# A nanobody against UPF0235 protein MNODULE_06625

A tryptophan lies on a strand of this Nitrospirota protein, UPF0235 protein MNODULE_06625, in a site it shares with leucine, valine and arginine side chains and a loop bearing a tyrosine and a lysine. The binder is a nanobody (VHH). Nothing here is measured: every structure and every effect on binding is a computer prediction.

Target sequence: MESPFRPYKSGALLHLRVTPNASRDSIEGCVMGMLRLKLRAIPAEGTANAACIRYLSKLFSLPKSRLEIVRGEKFREKWIWFKEVDQSVLNQQLDKILQAAE

Starting nanobody: EVQLVESGGGLVQPGGSLRLSCTASGMTIDDYNLGWYRQAPGNQRELAATIYDDGSTYYADSVKGRFTISRDKNTVYLQMNSLKPEDTAVYYCHLWYFTDYSEIAEYWGQGTQVTVSS

Modelled complex:
């Protein structure tokens, strides 16, 4: 499985696709190097973005201030900067998260 | 449309130095991220160094302090000092940037061989 993380400055970028207006917040897997999430938040751009950051913060146990949307504020496909954390740590965390969700 | 032309690879003794160059065809603007990946036989391609669009740099731990990435206009350089046999690999120039709609455009050079051998 190709990782959705790539190195970026002092951390990593996550390649993400969000489906809003879902019945629950859930991680749907990683396809072709892109992590897929469903979020209960409505598709209003500010609401879905805030929910996305909160959910990722919870999933990876990182403060919201360590997460920044660098591209895709208006789109379902987003790039999120995970600041000051190694890609290898994030890959290990993601593997555990994906195993638990299956 | 970007094409990457690499040069500077070769054979060098341990402790030696090489300077890799990669020139992008057309104007490479300061908004691009430019880097060098390397791949030794039997290994996965790994990032060695990147210079980002804001001028900041990243180095893999294995090369930190020995390699220096820089750019001048449309050319990115990798100065490789204190070379070790473990640095033997094909080195690939990599250029990437965000497009308008949260897509990444990226380009790869053909690779240049660096061999560190006594």
């Amino acid at each position: 499985m190709e990782s959705p993380f790539r190195p970026y400055k002092s951390g990593a970028l996550l390649h993400l696709r969000v489906t809003p207006n879902a019945s629950r917040d859930s991680i749907e897997g990683c396809v072709m190097g892109m992590l897929r999430l469903k979020l209960r938040a409505i598709p209003a751009e500010g609401t879905a973005n805030a929910a996305c950051i909160r959910y990722l913060s919870k999933l990876f146990s990182l403060p919201k201030s360590r997460l920044e949307i660098v591209r895709g504020e208006k789109f379902r496909e987003k790039w999120i900067w995970f600041k000051e954390v190694d890609q290898s740590v994030l890959n290990q965390q993601l593997d555990k998260i994906l195993q638990a969700a299956e | 449309e970007v094409q990457l032309v690499e040069s500077g690879g070769g054979l060098v003794q341990p402790g030696g130095s090489l300077r890799l160059s990669c020139t992008a065809s057309g104007m490479t603007i300061d908004d691009y991220n430019l880097g060098w990946y390397r791949q030794a036989p039997g290994n996965q391609r790994e990032l060695a160094a990147t210079i980002y669009d804001d001028g900041s740099t990243y180095y893999a731990d294995s090369v930190k302090g020995r390699f220096t990435i820089s750019r001048d206009k449309n050319t990115v350089y990798l100065q490789m000092n204190s070379l070790k046999p473990e640095d033997t690999a094909v080195y690939y120039c990599h250029l990437w940037y965000f497009t308008d709609y949260s897509e990444i455009a990226e380009y790869w050079g053909q690779g240049t061989q660096v061999t560190v051998s006594s």

Numbering runs sequentially along each chain and follows no antibody scheme. At the start, the binder's CDR3 covers the strands: F98 rests on target L13, V70, R71 and W79, W96 on Y8 and L13, and I104 on R6 and W79. The backbone of binder S102 hydrogen-bonds to W79, and E106 pairs with target R6. In CDR2, Y52 and D54 engage target K9, while framework L47 meets target P7. Each mutant is built on, and compared with, the best design so far, called the incumbent.

## D54Y

D54Y, in CDR2, makes the modelled interaction much weaker. The aspartate forms a salt bridge with target K9, and with tyrosine the binder has no reliable placement. Lost charge, added bulk or both could be responsible.

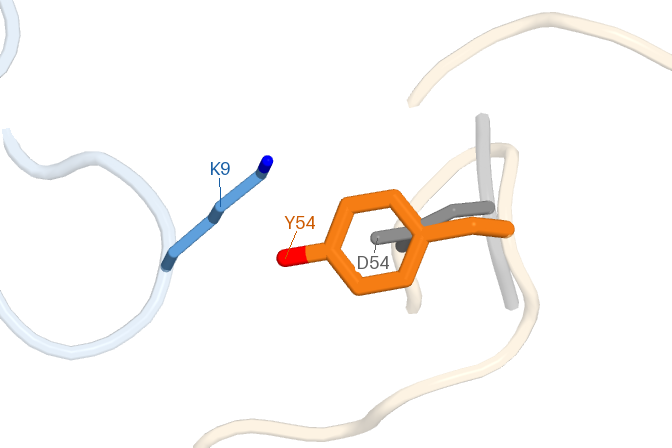
D54Y beside target K9, with the old side chain in gray, the new one in orange and target residues in blue. In every panel, a dashed line is a polar contact in that particular model; the text follows the consensus of the predictions, so the two can differ.

## T99Q

With T99Q in CDR3, the modelled interaction is essentially unchanged. The threonine only grazes target R71, and the glutamine finds no lasting partner. Binder S102 picks up a contact with target E77, but the incumbent stays.

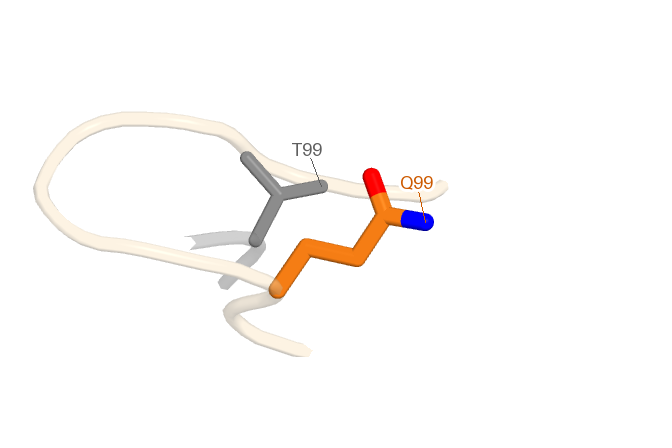
T99Q, with no target residue near enough to be drawn.

## Y52L and E106D

Y52L in CDR2 and E106D in CDR3 together leave the modelled interaction about level. Leucine lies against target P7 and Y8, giving up the tyrosine's packing and backbone hydrogen bond at K9. The shorter acid still pairs with target R6.

The binder shifts, bringing its Q44 to target M1 and its T50 to P7, while D54 parts from K9 and both F98 and S102 from W79. Gains and losses seem to cancel, and neither mutation is kept.

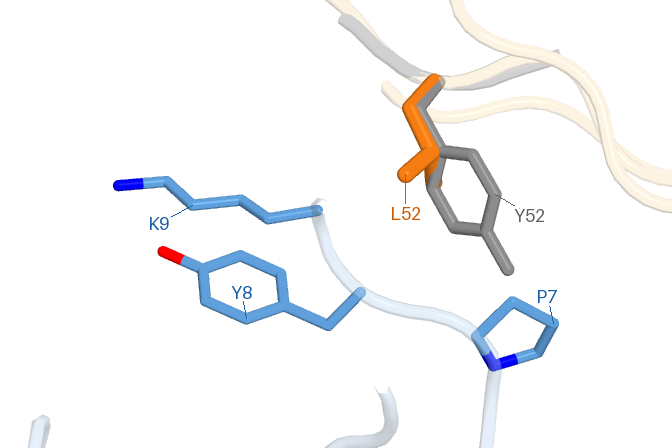
Y52L near target P7, Y8 and K9, with the old binder overlaid on the new pose.

## S56N

The modelled interaction weakens with S56N. This CDR2 serine just brushes target K9, yet the asparagine mutant cannot be placed with confidence. So light a contact does not explain the loss.

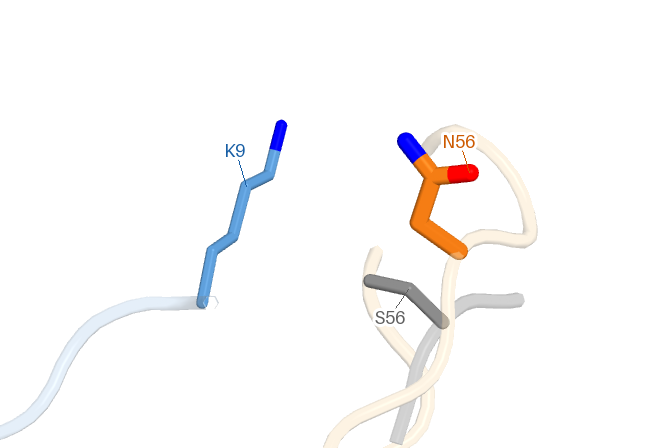
S56N beside target K9.

## S56A and F98Y

Combining S56A in CDR2 with F98Y in CDR3 gives a weaker modelled interaction, and the pose becomes uncertain. Alanine removes a hydroxyl near target K9, while tyrosine adds one to the ring lying on L13, V70, R71 and W79. A polar tip may suit that largely nonpolar patch poorly, but either mutation could be the cause.

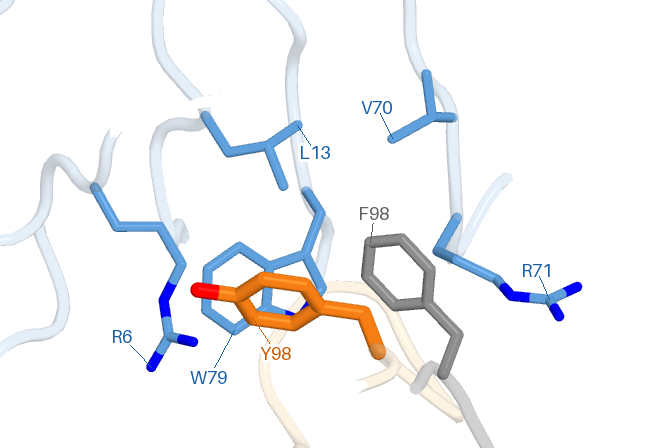
F98Y among target R6, L13, V70, R71 and W79, with the mutant overlaid on the earlier design's pose.

## Y52H and F98W

Y52H with F98W also makes the modelled interaction weaker. Histidine preserves the tyrosine's contacts with target Y8 and K9, including the backbone hydrogen bond. Tryptophan retains L13, R71 and W79 but misses V70. Binder W96 replaces I104 against target R6, and the backbone of binder Y101 bonds to R71. The larger ring may fit less well, though its effect cannot be separated from the histidine's.

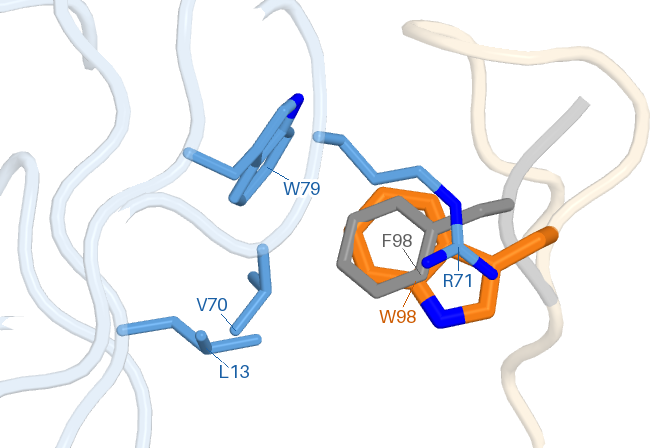
F98W against target L13, V70, R71 and W79.

## F98G

F98G weakens the modelled interaction sharply. Glycine leaves no side chain to cover target L13, V70, R71 and W79, and no dependable pose emerges. The phenyl ring probably anchors CDR3 by burying this surface, and glycine may also loosen the loop.

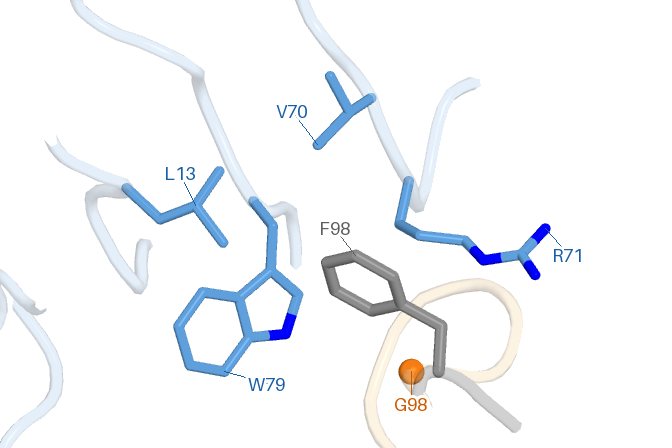
F98G at target L13, V70, R71 and W79, with the mutant overlaid on the earlier design's pose.

## F98L and Y101F

For the CDR3 pair F98L and Y101F, the modelled interaction is weaker, with no settled binding position. Leucine is hydrophobic but lacks the flat face that phenylalanine presents to the patch around target W79. Binder Y101 has no persistent target contact to lose, which points toward position 98 without proving it.

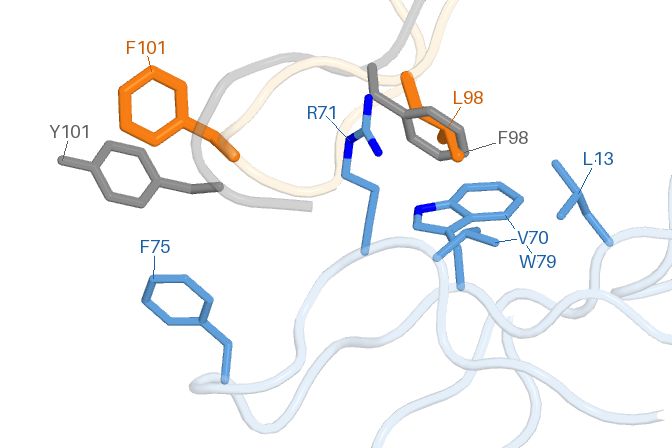
F98L and Y101F near target L13, V70, R71, F75 and W79.

## Y32I and Y52S

Y32I in CDR1 and Y52S in CDR2 make the modelled interaction much stronger. Position 32 has no stable contact before or after. At 52, serine gives up target Y8 but still touches K9 and hydrogen-bonds to its backbone. Binder S56 now rests on K9 and Y58 on P7, and W96 takes over from I104 at R6. The salt bridge from D54 to K9 disappears, so that pairing is evidently dispensable here.

A small side chain at 52 may let CDR2 settle closer to the target loop, although Y32I could contribute indirectly. Both mutations enter the new incumbent.

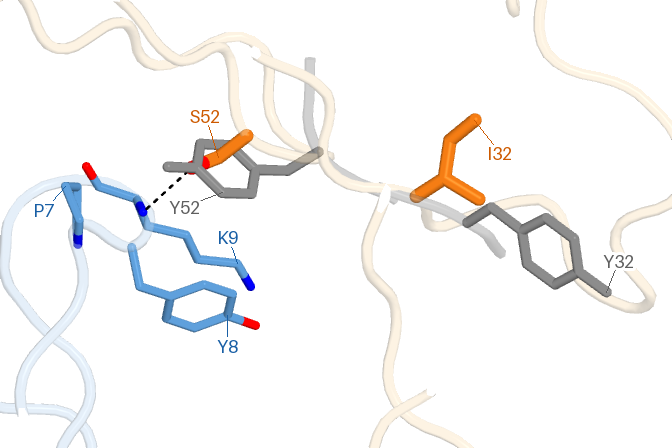
Y52S and Y32I, with target P7, Y8 and K9.

## Y58H

The modelled interaction gets stronger with Y58H, in CDR2, and the mutant becomes the incumbent. Tyrosine packs against target P7 and D86 and hydrogen-bonds to D86, whereas histidine holds only P7 in this comparison. The contacts do not account for the gain, though a compact ring may sit more easily beside the proline.

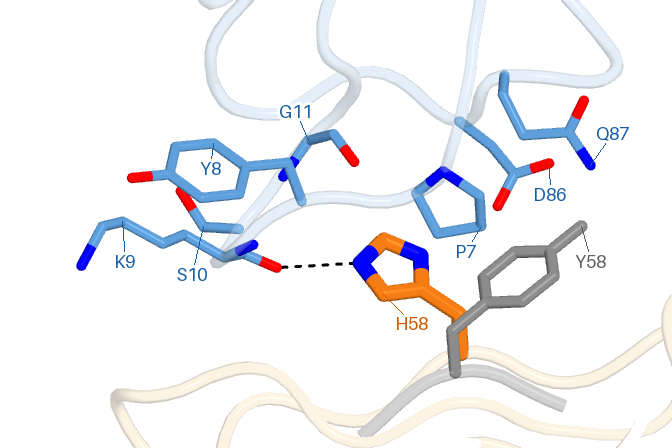
Y58H near target P7, Y8, K9, S10, G11, D86 and Q87.

## S102Y

S102Y in CDR3 makes little difference to the modelled interaction and is not kept. Tyrosine trades the serine's hydrogen bond to the backbone of target E77 for packing on F75, while still touching E77. The bond from the binder's backbone to W79 survives, which may explain why such different side chains are tolerated.

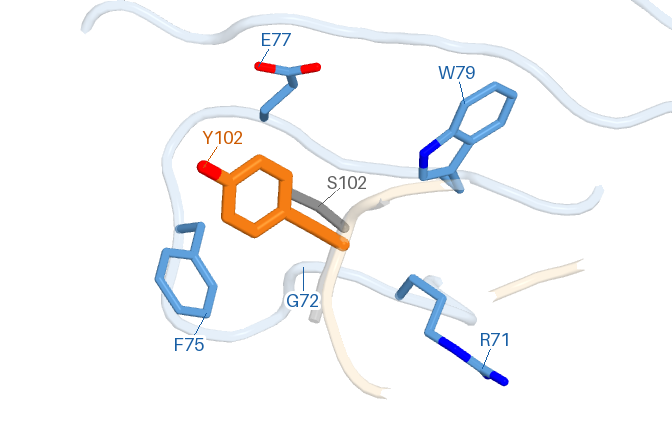
S102Y among target R71, G72, F75, E77 and W79.

## T50R and S56Y

Two CDR2 mutations, T50R and S56Y, yield a weaker modelled interaction. Arginine keeps target P7 and adds a hydrogen bond to the K9 backbone, and tyrosine reaches S10 as well as K9. However, binder L47 and H58 lose P7, and the incumbent's salt bridge from D53 to K9 breaks. The bulkier pair seems to make its contacts at its neighbours' expense.

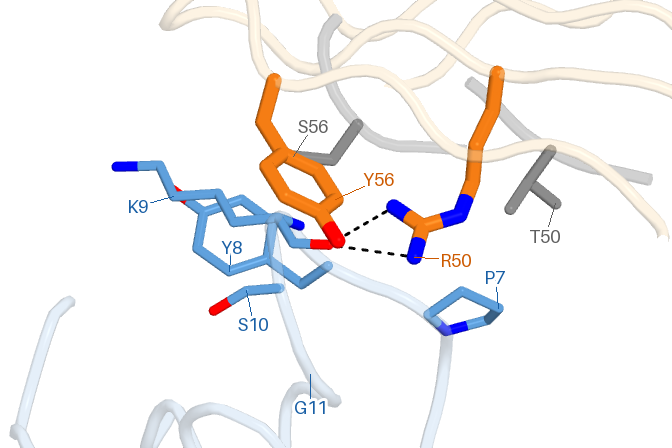
T50R and S56Y along target P7, Y8, K9, S10 and G11.

## D54Y with S52 and H58

On this incumbent, D54Y again leaves the modelled interaction far weaker, with no trustworthy pose. Here the aspartate simply packs against target K9, so a broken salt bridge at 54 cannot be the whole explanation. Its small size, its general attraction to lysine or its influence on the CDR2 turn may matter.

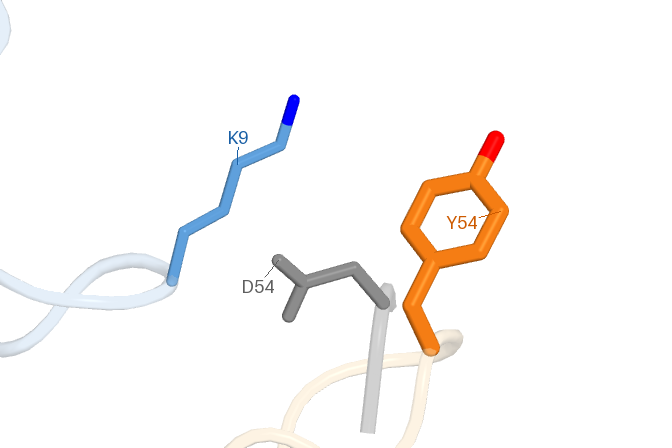
D54Y next to target K9.

## S52F

S52F weakens the modelled interaction. Phenylalanine spreads over target P7, Y8 and K9 but loses the hydrogen bond to the K9 backbone, and binder S56 comes off K9. Tyrosine and histidine both make that bond at 52, so serine's likely merit is supplying it with little bulk.

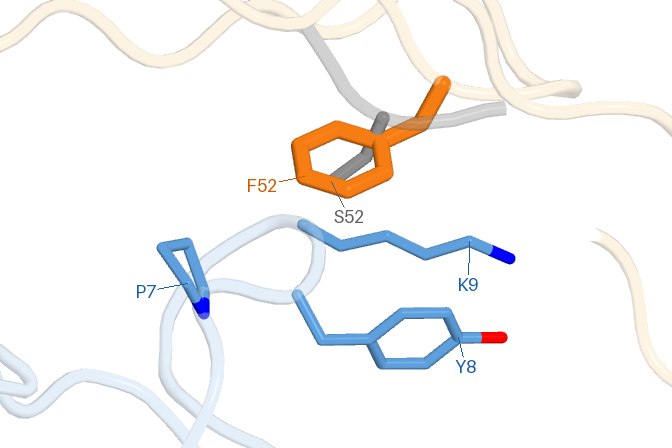
S52F against target P7, Y8 and K9.

## H94Y and I104V

The modelled interaction becomes much weaker with H94Y and I104V, both in CDR3. Tyrosine hydrogen-bonds to target R6, which histidine only skims, and valine stays on W79 as isoleucine does. Binder L47 loses P7. These modest changes do not explain so large a drop or show which mutation causes it.

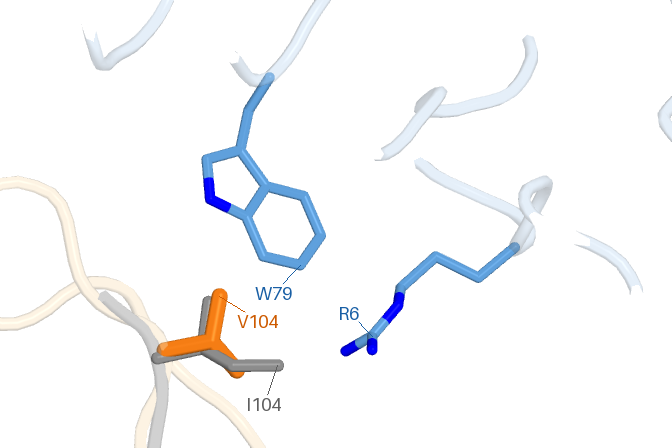
I104V with target R6 and W79.

## S56D

S56D makes the modelled interaction far weaker, although an acid beside a lysine looks complementary. Like serine, the aspartate only packs against target K9. The lysine's salt bridge moves from binder D53 to D54, and F98 loses target Y8 and V70. Another acid in this already acidic loop may disturb how the binder sits. Since neutral asparagine also does poorly at 56, size or loop shape probably matters too.

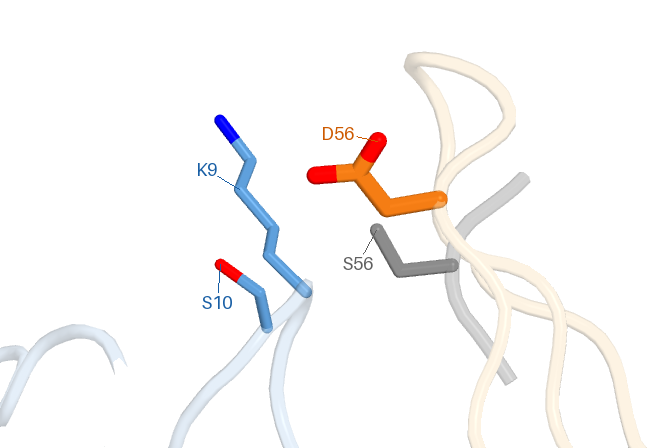
S56D near target K9 and S10.

## N33H

N33H, in CDR1, strengthens the modelled interaction and is carried forward. Asparagine hardly reaches target Y8, whereas histidine packs against it, plausibly giving the tyrosine a better, aromatic partner. Binder S52 stops packing on K9 but keeps its hydrogen bond to the backbone.

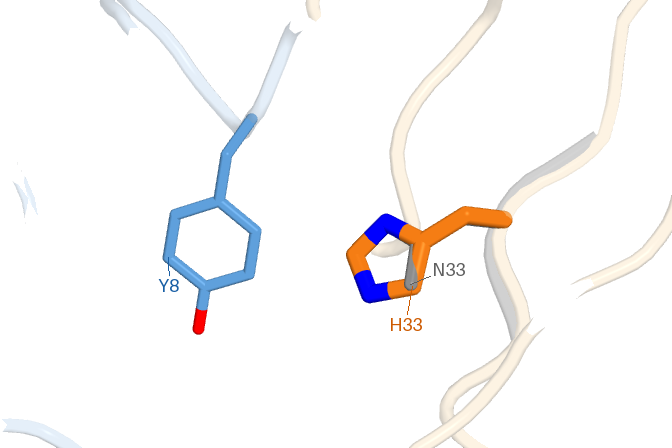
N33H beside target Y8.

## D54M and Y101F

With D54M in CDR2 and Y101F in CDR3, the modelled interaction weakens greatly and the pose is unresolved. Methionine replaces the short acid on target K9, and phenylalanine removes a hydroxyl from a residue that only brushes R71 and F75. The D54Y results cast suspicion on position 54, but Y101F is never tested alone.

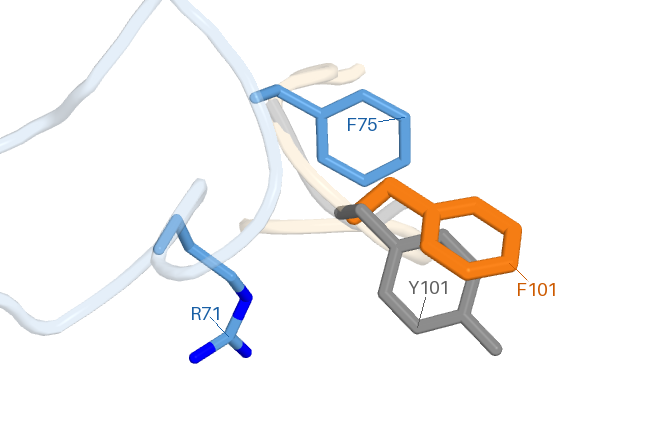
Y101F near target R71 and F75.

## E106L

E106L in CDR3 leaves the modelled interaction about where it was. Leucine gives up the salt bridge and scarcely meets target R6, while binder H94 gains a hydrogen bond to that arginine, perhaps compensating. The incumbent stands.

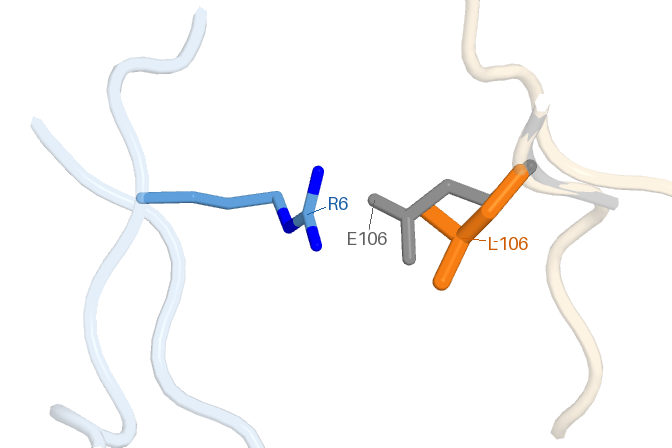
E106L beside target R6.

## The final design

The best design carries Y32I, N33H, Y52S and Y58H. Its modelled interaction is much stronger than the starting nanobody's, and its interface is predicted with confidence.

Final nanobody: EVQLVESGGGLVQPGGSLRLSCTASGMTIDDIHLGWYRQAPGNQRELAATISDDGSTHYADSVKGRFTISRDKNTVYLQMNSLKPEDTAVYYCHLWYFTDYSEIAEYWGQGTQVTVSS

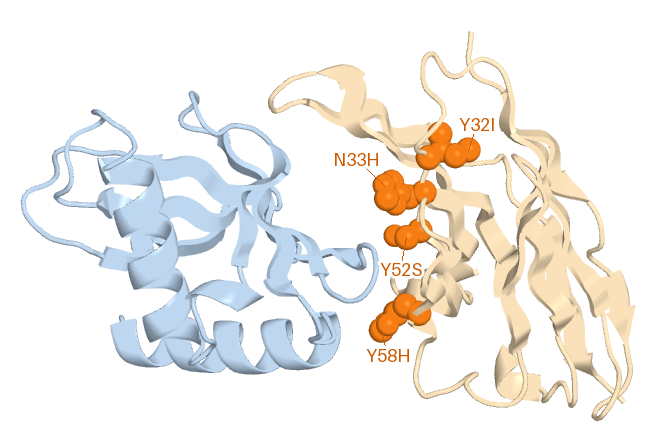
The final complex, with the target in pale blue, the binder in pale orange and side chains that differ from the start as orange spheres.

## What the target wants

On the strands, the predictions favor phenylalanine at binder position 98, covering target L13, V70, R71 and W79 and reaching Y8. Every mutant replacing it has a weaker modelled interaction, though only glycine is tested alone. Beside it, W96 lies on target R6, Y8 and L13, while I104 and the backbone at 102 hold W79.

Along target P7 to K9, the predictions favor compact, polar side chains. Binder H33 meets Y8, and H58 joins L47 and T50 on P7, also hydrogen-bonding to target D86 in the final model. Around K9, S52 bonds to the backbone, D53 supplies the salt bridge, and D54 and S56 pack against the lysine.

Binder positions 99, 102 and 106 tolerate the substitutions tried, and the salt bridge to target R6 appears optional. The predictions argue against bulky residues at 52 and 54, replacing S56 (especially with an acid), and the pairs T50R with S56Y and H94Y with I104V. An added contact is no guarantee of stronger predicted binding, particularly when neighbouring residues lose theirs.